Engineer: The target is a helix-hairpin-helix DNA-binding motif class 1 domain-containing protein from unclassified Acidobacteriota, possibly just one domain of it.

Target sequence: MVNINSASVAELDALPGIGAKTAALIVEYRQKNGPFKKVEELMNVRGIGEKNFLKLKPQLSIGAAKADQAQQPQR

Starting antibody Fv: VH: EVQLVESGGGLVQPGGSLRLSCAASGFTVGSYEMHWVRQAPGKGLEWVGWIKEDAGDSDYADSVKGRFTISADTSKNTAYLQMNSLRAEDTAVYYCARDSGSDAYWGQGTLVTVSS VL: DIQMTQSPSSLSASVGDRVTITCRASQDVRRFLAWYQQKPGKAPKLLIYSATSLKSGVPSRFSGSGSGTDFTLTISSLQPEDFATYYCQQGGSRRDTFGQGTKVEIK

Predicted complex (target, then binder):
């Protein structure tokens, strides 16, 4: 699962059909507009539409916008 | 090795149609933004449009929107520019390019001349 | 569409000169700005991507700066092979746009 709210450009670039440009656009989108509230919001990003989103969807998560480190099992 | 080769340019009358091809090798056409960029003789670069086929996503410059269509055929590893309702101001060398963000590959260009 | 305005439209310079070309976007394009070099009869060549990142194999005398709406390409010491036309290109919206170009000529 790739968390689209915390994944790096490199992690996003590794997704099928996501290149360095589209990966950078995902990161810029979430920085400007705030965290994705659902994975379908990726389709607001240039280079992501219904066709490739449906292939990506099983690999995606949004997680918490920022998981508090104190809530992980190893506090 | 990444290569792009445009073809299909030529002389066409105003109001006519022409389809340009961009044969790609060394990568899968559908996985990247494929761009068309044109340059009228003695003029600057003008972006025409892009397609990301695996996304089903594209956009076009206002100057060509409604007249030009970009498509890709992954079985032939080729992108196309269908140009309809051609005008004299569409006369240019047409380049295809792959935009990778950190890299860009361009073909040699193909000349389209729109003249009576 | 986002308009990209380059300055100057042309300049004359000597080998060894420091050359500065500017590009202004009509809207915020963040860092999605590229610089291209083009010589007569050739396809454009990418120099700078993401406003400041030097493409692999491009000489270090080329540098880019800026973000948002104002961008600069600098050639620190002009070489004979640098006489060409330079274009900025934005990719921060759904539609790309080029600047009108800056021709760098021998003085």
């Amino acid at each position: 699962m790739v968390n689209i709210n915390s994944a790096s450009v490199a992690e996003l670039d590794a997704l099928p059909g996501i290149g360095a440009k589209t990966a950078a656009l995902i990161v810029e989108y979430r920085q400007k507009n705030g965290p994705f509230k659902k994975v379908e919001e990726l389709m607001n990003v240039r280079g992501i539409g219904e066709k490739n989103f449906l292939k990506l969807k099983p690999q995606l998560s949004i997680g918490a916008a920022k998981a508090d480190q104190a809530q992980q099992p190893q506090r | 090795e990444v290569q792009l080769v445009e073809s299909g340019g030529g002389l066409v009358q105003p109001g006519g149609s022409l389809r340009l091809s961009c044969a790609a090798s060394g990568f899968t056409v559908g996985s990247y933004e494929m761009h068309w960029v044109r340059q009228a003789p003695g003029k600057g670069l003008e972006w025409v449009g892009w397609i990301k086929e695996d996304a089903g996503d594209s956009d076009y410059a206002d100057s060509v929107k409604g007249r030009f269509t970009i498509s890709a055929d992954t079985s032939k590893n080729t992108a196309y520019l269908q140009m309809n309702s051609l005008r004299a101001e569409d006369t240019a060398v047409y380049y295809c390019a792959r935009d990778s963000g950190s890299d860009a590959y361009w073909g040699q260009g193909t000349l389209v001349t729109v003249s009576s | 569409d986002i308009q990209m305005t380059q300055s100057p439209s042309s300049l004359s310079a000597s080998v060894g000169d420091r050359v500065t070309i500017t590009c202004r976007a009509s809207q915020d394009v963040r860092r999605f700005l590229a610089w291209y070099q083009q010589k007569p009869g050739k396809a454009p060549k990418l120099l700078i991507y993401s406003a400041t990142s030097l493409k692999s194999g491009v000489p270090s005398r080329f540098s880019g700066s800026g973000s948002g709406t104002d961008f600069t390409l600098t050639i620190s010491s002009l070489q004979p092979e640098d006489f060409a036309t330079y274009y900025c290109q934005q990719g921060g919206s759904r539609r790309d746009t080029f600047g009108q170009g800056t021709k760098v000529e021998i003085k």

How does the antibody sit?

Analyst: Nothing here is measured; all structures and effects come from a prediction model. Numbering is sequential along each chain, HC for heavy and LC for light.

The antibody spans a target helix bearing Lys21 and the loop from Val45 to Gly49. HC Glu33 and LC Asp96 each form salt bridges with target Lys21 and Arg46, and HC Asp99 adds another to Lys21. HC Trp50 lies against Arg46, while the rest of CDR-H2 follows the loop toward target Lys51 and Asn52. LC Phe32 rests on the helix, and LC Arg30 sits near target Lys32.

Engineer: With HC Asp54→Thr + LC Asp96→Leu, would the binder be predicted to hold the target more firmly?

Analyst: No, less firmly. HC Asp54 had a backbone hydrogen bond with target Asn52, and leucine cannot replace the two salt bridges of LC Asp96. The variant has no reliable pose, and either change could be responsible.

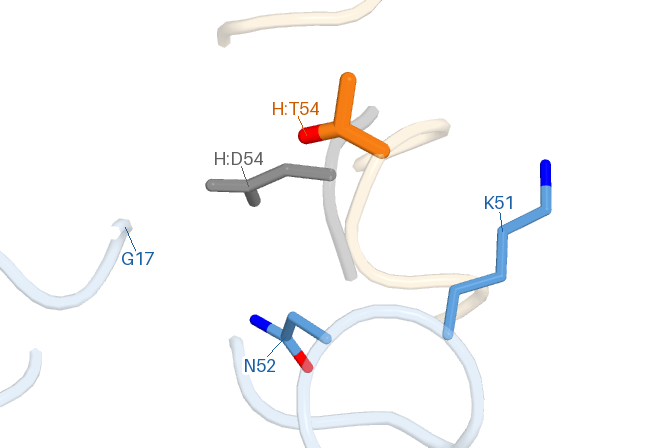
HC Asp54→Thr near target Gly17, Lys51 and Asn52, with the old side chain gray, the new one orange and target residues blue. Here and below, any dashes link polar atoms that lie close in one sampled model; a bond that most other predictions lack is treated as absent in the text.

Engineer: How is predicted binding affected by LC Asp96→Trp?

Analyst: Very negatively, and the placement becomes uncertain. A small acid between target Lys21 and Arg46 gives way to a bulky neutral ring. Lost charge pairing, crowding or both probably explain it.

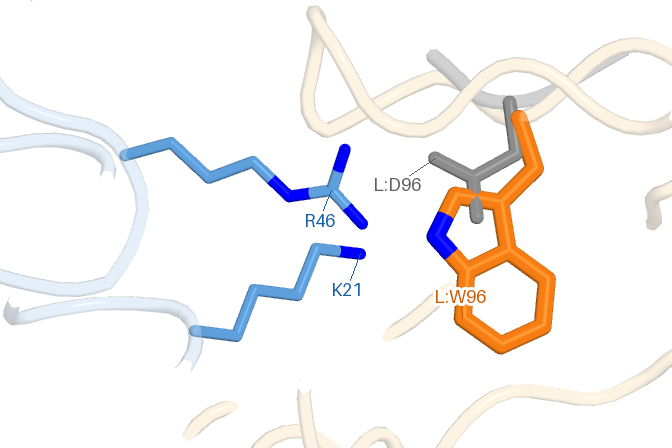
LC Asp96→Trp, overlaid on the earlier pose, with target Lys21 and Arg46.

Engineer: Does HC Ala55→Gly + LC Phe32→Val reduce predicted binding?

Analyst: Yes, it reduces it. HC Ala55 lay against target Gly47 and Ile48, and LC Phe32 covered Ala24, Leu25 and Glu28. Both side chains shrink, plausibly giving up contact, though no dependable pose emerges to confirm that.

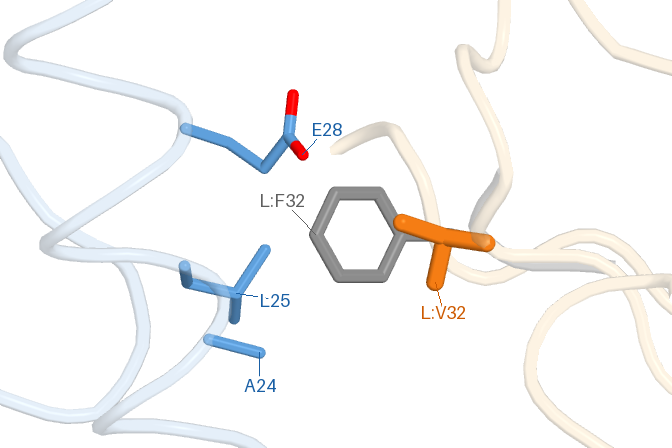
LC Phe32→Val, overlaid on the earlier pose, with target Ala24, Leu25 and Glu28.

Engineer: Would HC Asp57→Gln + LC Asp96→Trp give a firmer predicted hold?

Analyst: No, a far weaker one, with no settled pose. HC Asp57 had a hydrogen bond to the backbone of target Gly47. The tryptophan is very damaging by itself, so this says little about the glutamine.

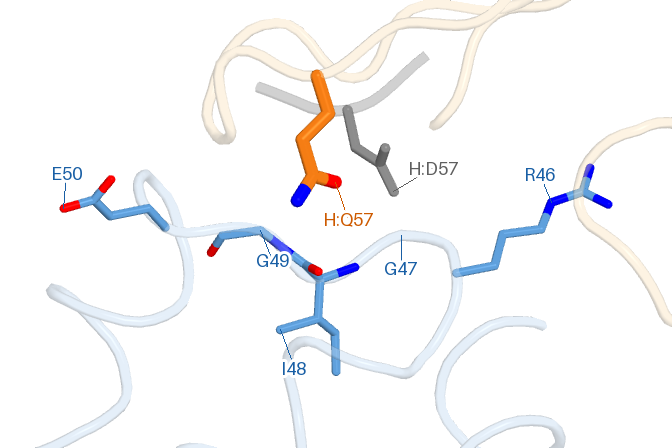
HC Asp57→Gln, overlaid on the earlier pose, beside target Arg46 through Glu50.

Engineer: How is modelled binding affected by LC Gly91→Asn?

Analyst: It isn't, really. The glycine only grazed target Lys21 and Arg46, whereas asparagine rests against Lys21. There seems to be room for a side chain, but filling it brings no clear gain.

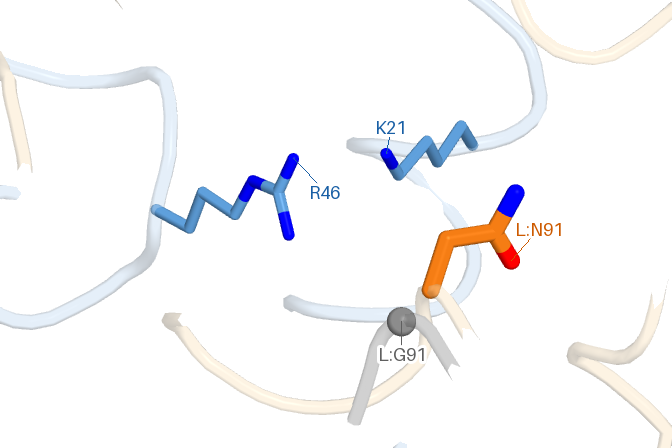
LC Gly91→Asn with target Lys21 and Arg46.

Engineer: Does HC Ser100→Val + LC Gly91→Ile reduce computed binding?

Analyst: No, binding holds. Both positions were at the fringe of target Lys21. Now the valine makes a backbone hydrogen bond to it and the isoleucine presses against it, but HC Asp99 loses its salt bridge there. Gains and loss may cancel.

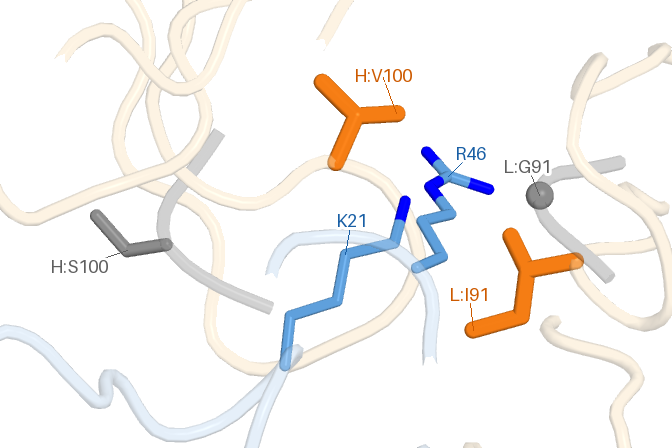
LC Gly91→Ile and HC Ser100→Val with target Lys21 and Arg46.

Engineer: Would HC Glu53→Val tighten the predicted grip?

Analyst: No, it stays about as firm. A salt bridge with target Lys51 becomes a backbone hydrogen bond to it, and HC Lys52 gains a bond to the backbone of target Gly47. That salt bridge appears replaceable.

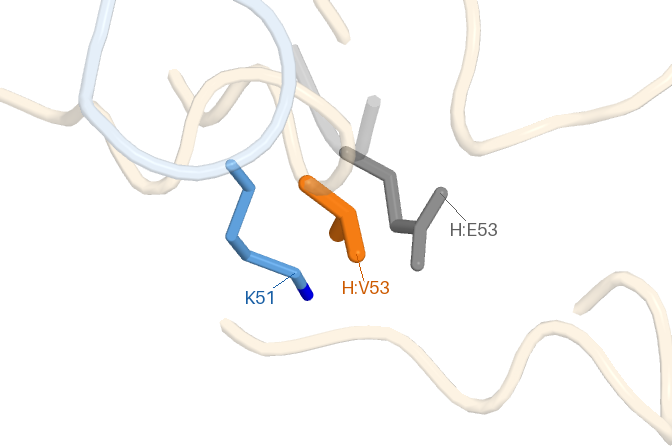
HC Glu53→Val with target Lys51.

Engineer: What does HC Trp50→Glu do to predicted binding?

Analyst: It weakens it greatly, leaving no trustworthy pose. An acid might seem a natural partner for target Arg46, but the tryptophan offered a broad face for the arginine to lie on. That support probably matters more than another negative charge.

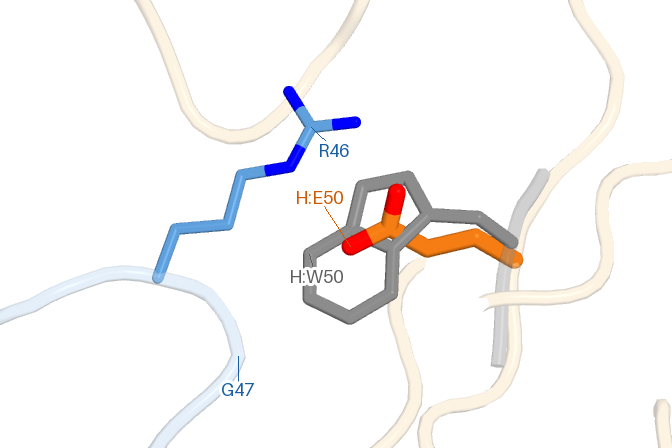
HC Trp50→Glu, overlaid on the earlier pose, with target Arg46 and Gly47.

Engineer: Is HC His35→Phe + HC Gly101→Arg expected to reduce binding?

Analyst: No, binding holds. Position 35 stays marginal to target Lys21 and Arg46, and position 101 goes from brushing Lys21 to brushing Ala20 and Ala24. HC Ala55 gains a backbone bond with target Lys51 but leaves Gly47 and Ile48, while HC Asp54 loses its bond with Asn52.

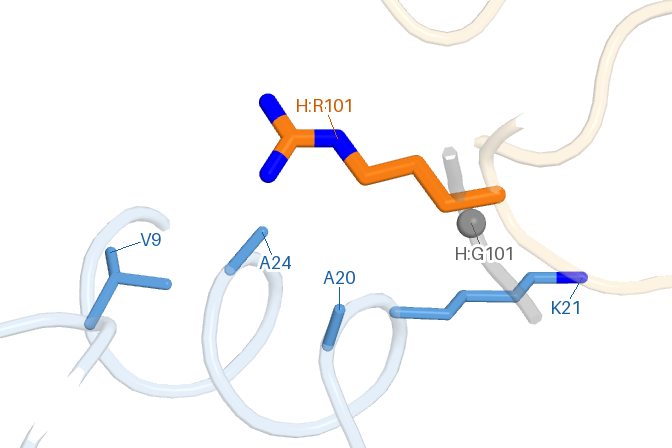
HC Gly101→Arg with target Val9, Ala20, Lys21 and Ala24.

Engineer: With HC Trp50→Tyr + HC Ala55→Ser + HC Asp99→Trp + LC Arg30→Tyr, is the predicted hold firmer?

Analyst: No, weaker. Together these alter the ring against target Arg46, the contact with Gly47 and Ile48, a salt bridge to Lys21 and the charge near Lys32. Without a credible pose, I can't single out a cause.

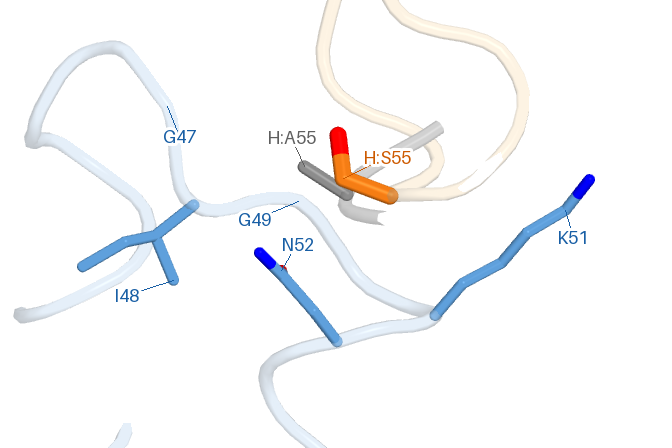
HC Ala55→Ser with target Gly47, Ile48, Gly49, Lys51 and Asn52.

Engineer: How is predicted binding affected by HC Asp57→Ile + HC Gly101→Ser + LC Arg30→Tyr + LC Gly91→Asp?

Analyst: Hardly at all. The isoleucine trades a hydrogen bond for packing along target Gly47 to Gly49. The serine meets Lys21, and the tyrosine lies on Glu28 and Lys32. LC Asp91 adds a salt bridge to Lys21 and a backbone bond to Arg46. However, HC Asp54 and HC Ala55 lose their original contacts, which may offset those additions.

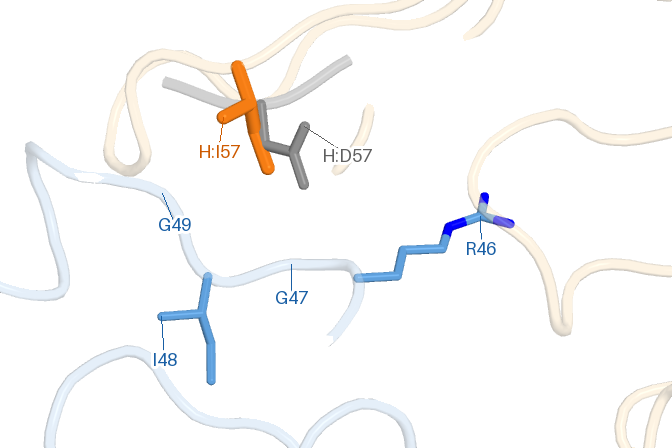
HC Asp57→Ile beside target Arg46 through Gly49.

Engineer: Does LC Arg30→Phe reduce predicted binding?

Analyst: No, it increases it, and this replaces the starting design as the best design so far. The arginine put a positive charge near target Lys32. Phenylalanine instead lies against Glu28 and Lys32, so it likely both relieves repulsion and adds packing. Tyrosine made similar contacts, but its effect was mixed with other changes.

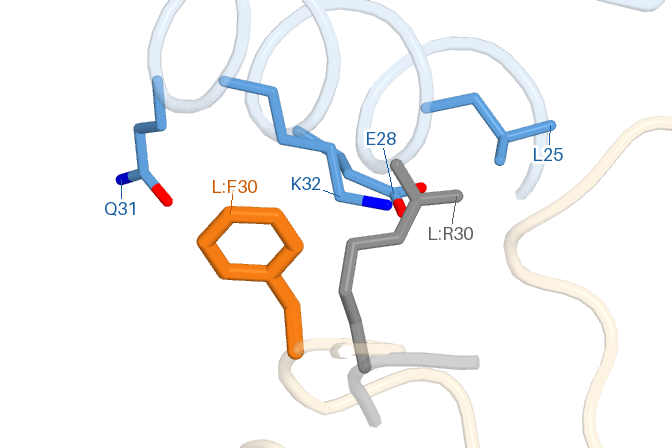
LC Arg30→Phe with target Leu25, Glu28, Gln31 and Lys32.

Engineer: Building on that, would HC His35→Thr + HC Asp54→Tyr + LC Val29→Lys + LC Gly92→Lys give a firmer modelled hold?

Analyst: No, a much weaker one, and the pose is unresolved. In the best design so far, the two HC residues hardly reach the target and the two LC residues make no consistent contact, so contacts don't explain this. Extra lysines near a positively charged surface, or distorted antibody loops, are possibilities.

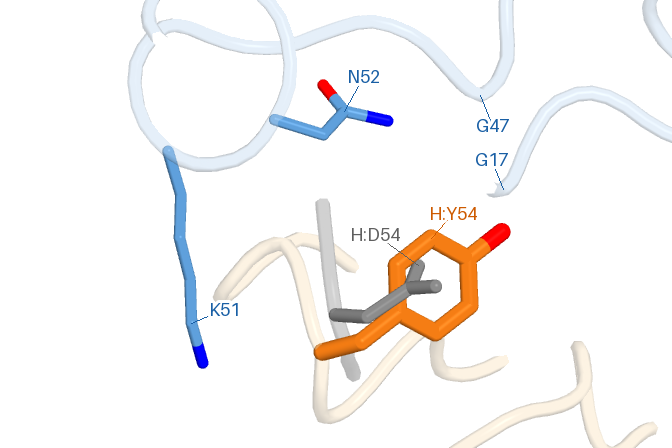
HC Asp54→Tyr, overlaid on the earlier pose, with target Gly17, Gly47, Lys51 and Asn52.

Engineer: How does HC Asp54→Gln + HC Asp57→Ile + LC Arg94→Tyr + LC Arg95→Gln affect computed binding?

Analyst: Negatively. HC Gln54 remains peripheral, and LC position 95 still has no lasting contact. The tyrosine settles against target Arg46, which the arginine only skimmed, and the isoleucine swaps the bond to Gly47 for packing on Gly47 and Ile48. Removing two acids from CDR-H2 might contribute, but the isoleucine also appeared in a neutral variant, so the cause is unclear.

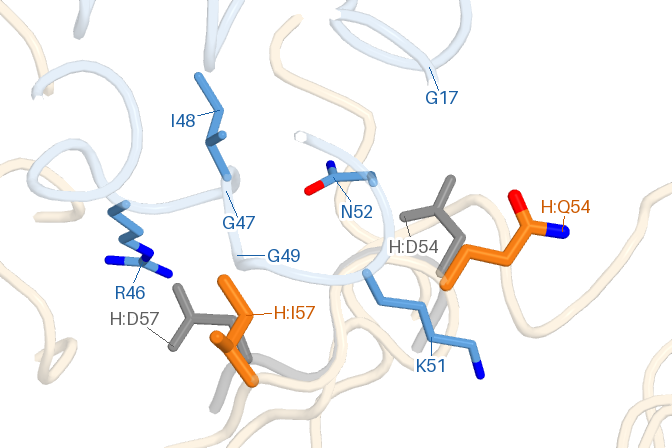
HC Asp57→Ile and HC Asp54→Gln with target Gly17, Arg46 through Gly49, Lys51 and Asn52.

Engineer: Does HC Glu33→Ala reduce predicted binding?

Analyst: Yes, it reduces it. Glutamate paired with both target Lys21 and Arg46, while alanine keeps no stable contact. HC Asp99 picks up a salt bridge to Arg46 and HC Ala55 a backbone bond with Lys51, apparently without making up the loss.

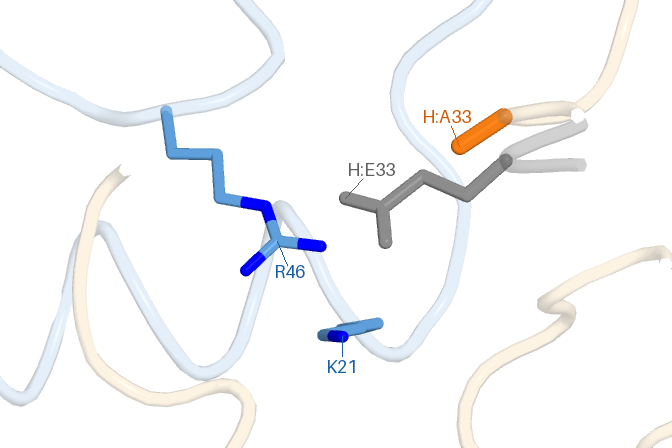
HC Glu33→Ala with target Lys21 and Arg46.

Engineer: Would HC Glu33→Gln + HC Asp54→Ser make the predicted hold firmer?

Analyst: No, far weaker, with no convincing pose. Glutamine keeps glutamate's size but cannot form its salt bridges, which fits a need for charge at HC position 33. The serine removes another acid at the edge of the interface and may share responsibility.

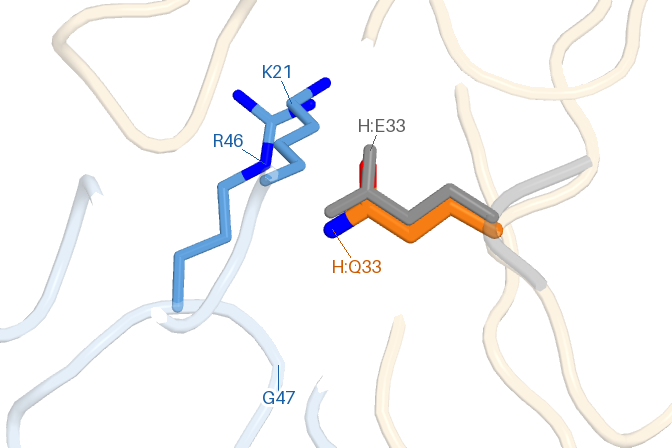
HC Glu33→Gln, overlaid on the earlier pose, with target Lys21, Arg46 and Gly47.

Engineer: How is predicted binding affected by HC Gly101→Trp + LC Phe32→Trp?

Analyst: Positively, making this the best design so far. With LC Phe30 in place, both old residues only brushed target Lys21. Both tryptophans now lie against it, and LC Trp32 also covers Ala24, Leu25 and Glu28, with a hydrogen bond to Glu28 that phenylalanine's ring cannot make.

HC Ala55 gains backbone bonds with target Gly49, Lys51 and Asn52, while HC Glu33 lets go of Lys21 and HC Lys52 loses its bond to Gly17. Broader packing probably helps, though neither tryptophan can be credited alone.

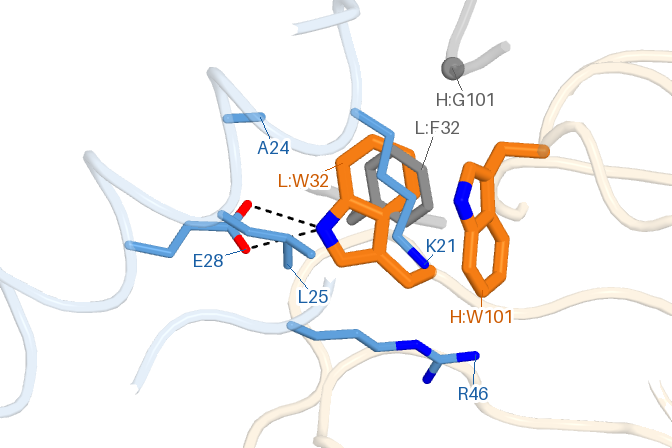
LC Phe32→Trp and HC Gly101→Trp with target Lys21, Ala24, Leu25, Glu28 and Arg46.

Engineer: On top of those, does HC Lys52→Leu + HC Ser100→Asp + LC Gly91→Ser + LC Ser93→Leu reduce predicted binding?

Analyst: No, it increases it, and all four are kept. HC Leu52 rests on target Gly47, which the lysine scarcely reached. LC Ser91 retains the backbone bonds that glycine by now makes to Lys21 and Arg46, and adds a hydrogen bond to Lys21. LC Leu93 preserves a backbone bond to Arg46, and HC position 100 has no regular contact before or after. A more negative binder may also suit this basic surface, but the contributions can't be separated.

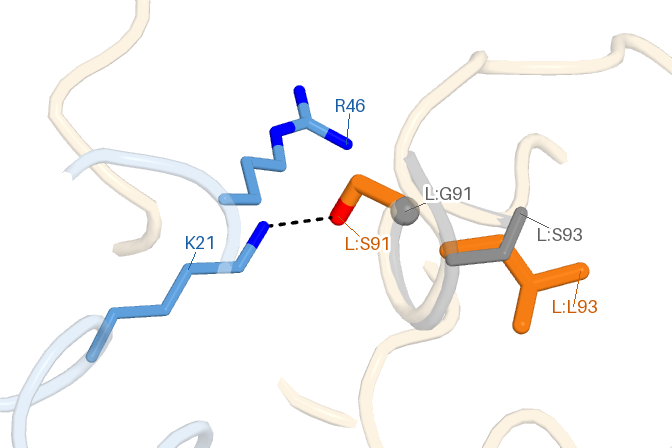
LC Gly91→Ser and LC Ser93→Leu with target Lys21 and Arg46.

Engineer: Which design is best overall?

Analyst: That one, with a confidently modelled interface and predicted binding far better than at the start. It carries HC Lys52→Leu + HC Ser100→Asp + HC Gly101→Trp + LC Arg30→Phe + LC Phe32→Trp + LC Gly91→Ser + LC Ser93→Leu.

Final sequences: VH: EVQLVESGGGLVQPGGSLRLSCAASGFTVGSYEMHWVRQAPGKGLEWVGWILEDAGDSDYADSVKGRFTISADTSKNTAYLQMNSLRAEDTAVYYCARDDWSDAYWGQGTLVTVSS VL: DIQMTQSPSSLSASVGDRVTITCRASQDVFRWLAWYQQKPGKAPKLLIYSATSLKSGVPSRFSGSGSGTDFTLTISSLQPEDFATYYCQQSGLRRDTFGQGTKVEIK

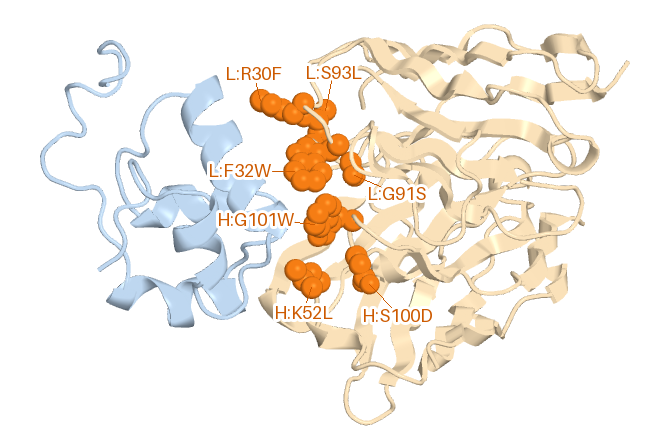
The whole final complex, with the target pale blue, the binder pale orange and side chains that differ from the start as orange spheres.

Engineer: So what does this target want from a binder?

Analyst: The predictions favor surrounding target Arg46 with acids at HC 33 and LC 96 and a tryptophan at HC 50. Along the helix from Lys21 to Lys32, they favor aromatics: phenylalanine at LC 30 and, as a pair, tryptophans at LC 32 and HC 101.

Target Gly47 through Asn52 is met largely through its backbone, by HC Ala55 and HC Asp57, with HC Leu52 packing alongside. LC 91 and LC 93 supply further backbone bonds around target Lys21 and Arg46. LC 91 accepts several side chains, and the acid at HC 53 is optional.

The predictions argue against removing the acids beside target Arg46, replacing HC Trp50 with an acid, or leaving a positive charge facing target Lys32. Extra contacts alone often bring no predicted gain, especially when existing ones slip away.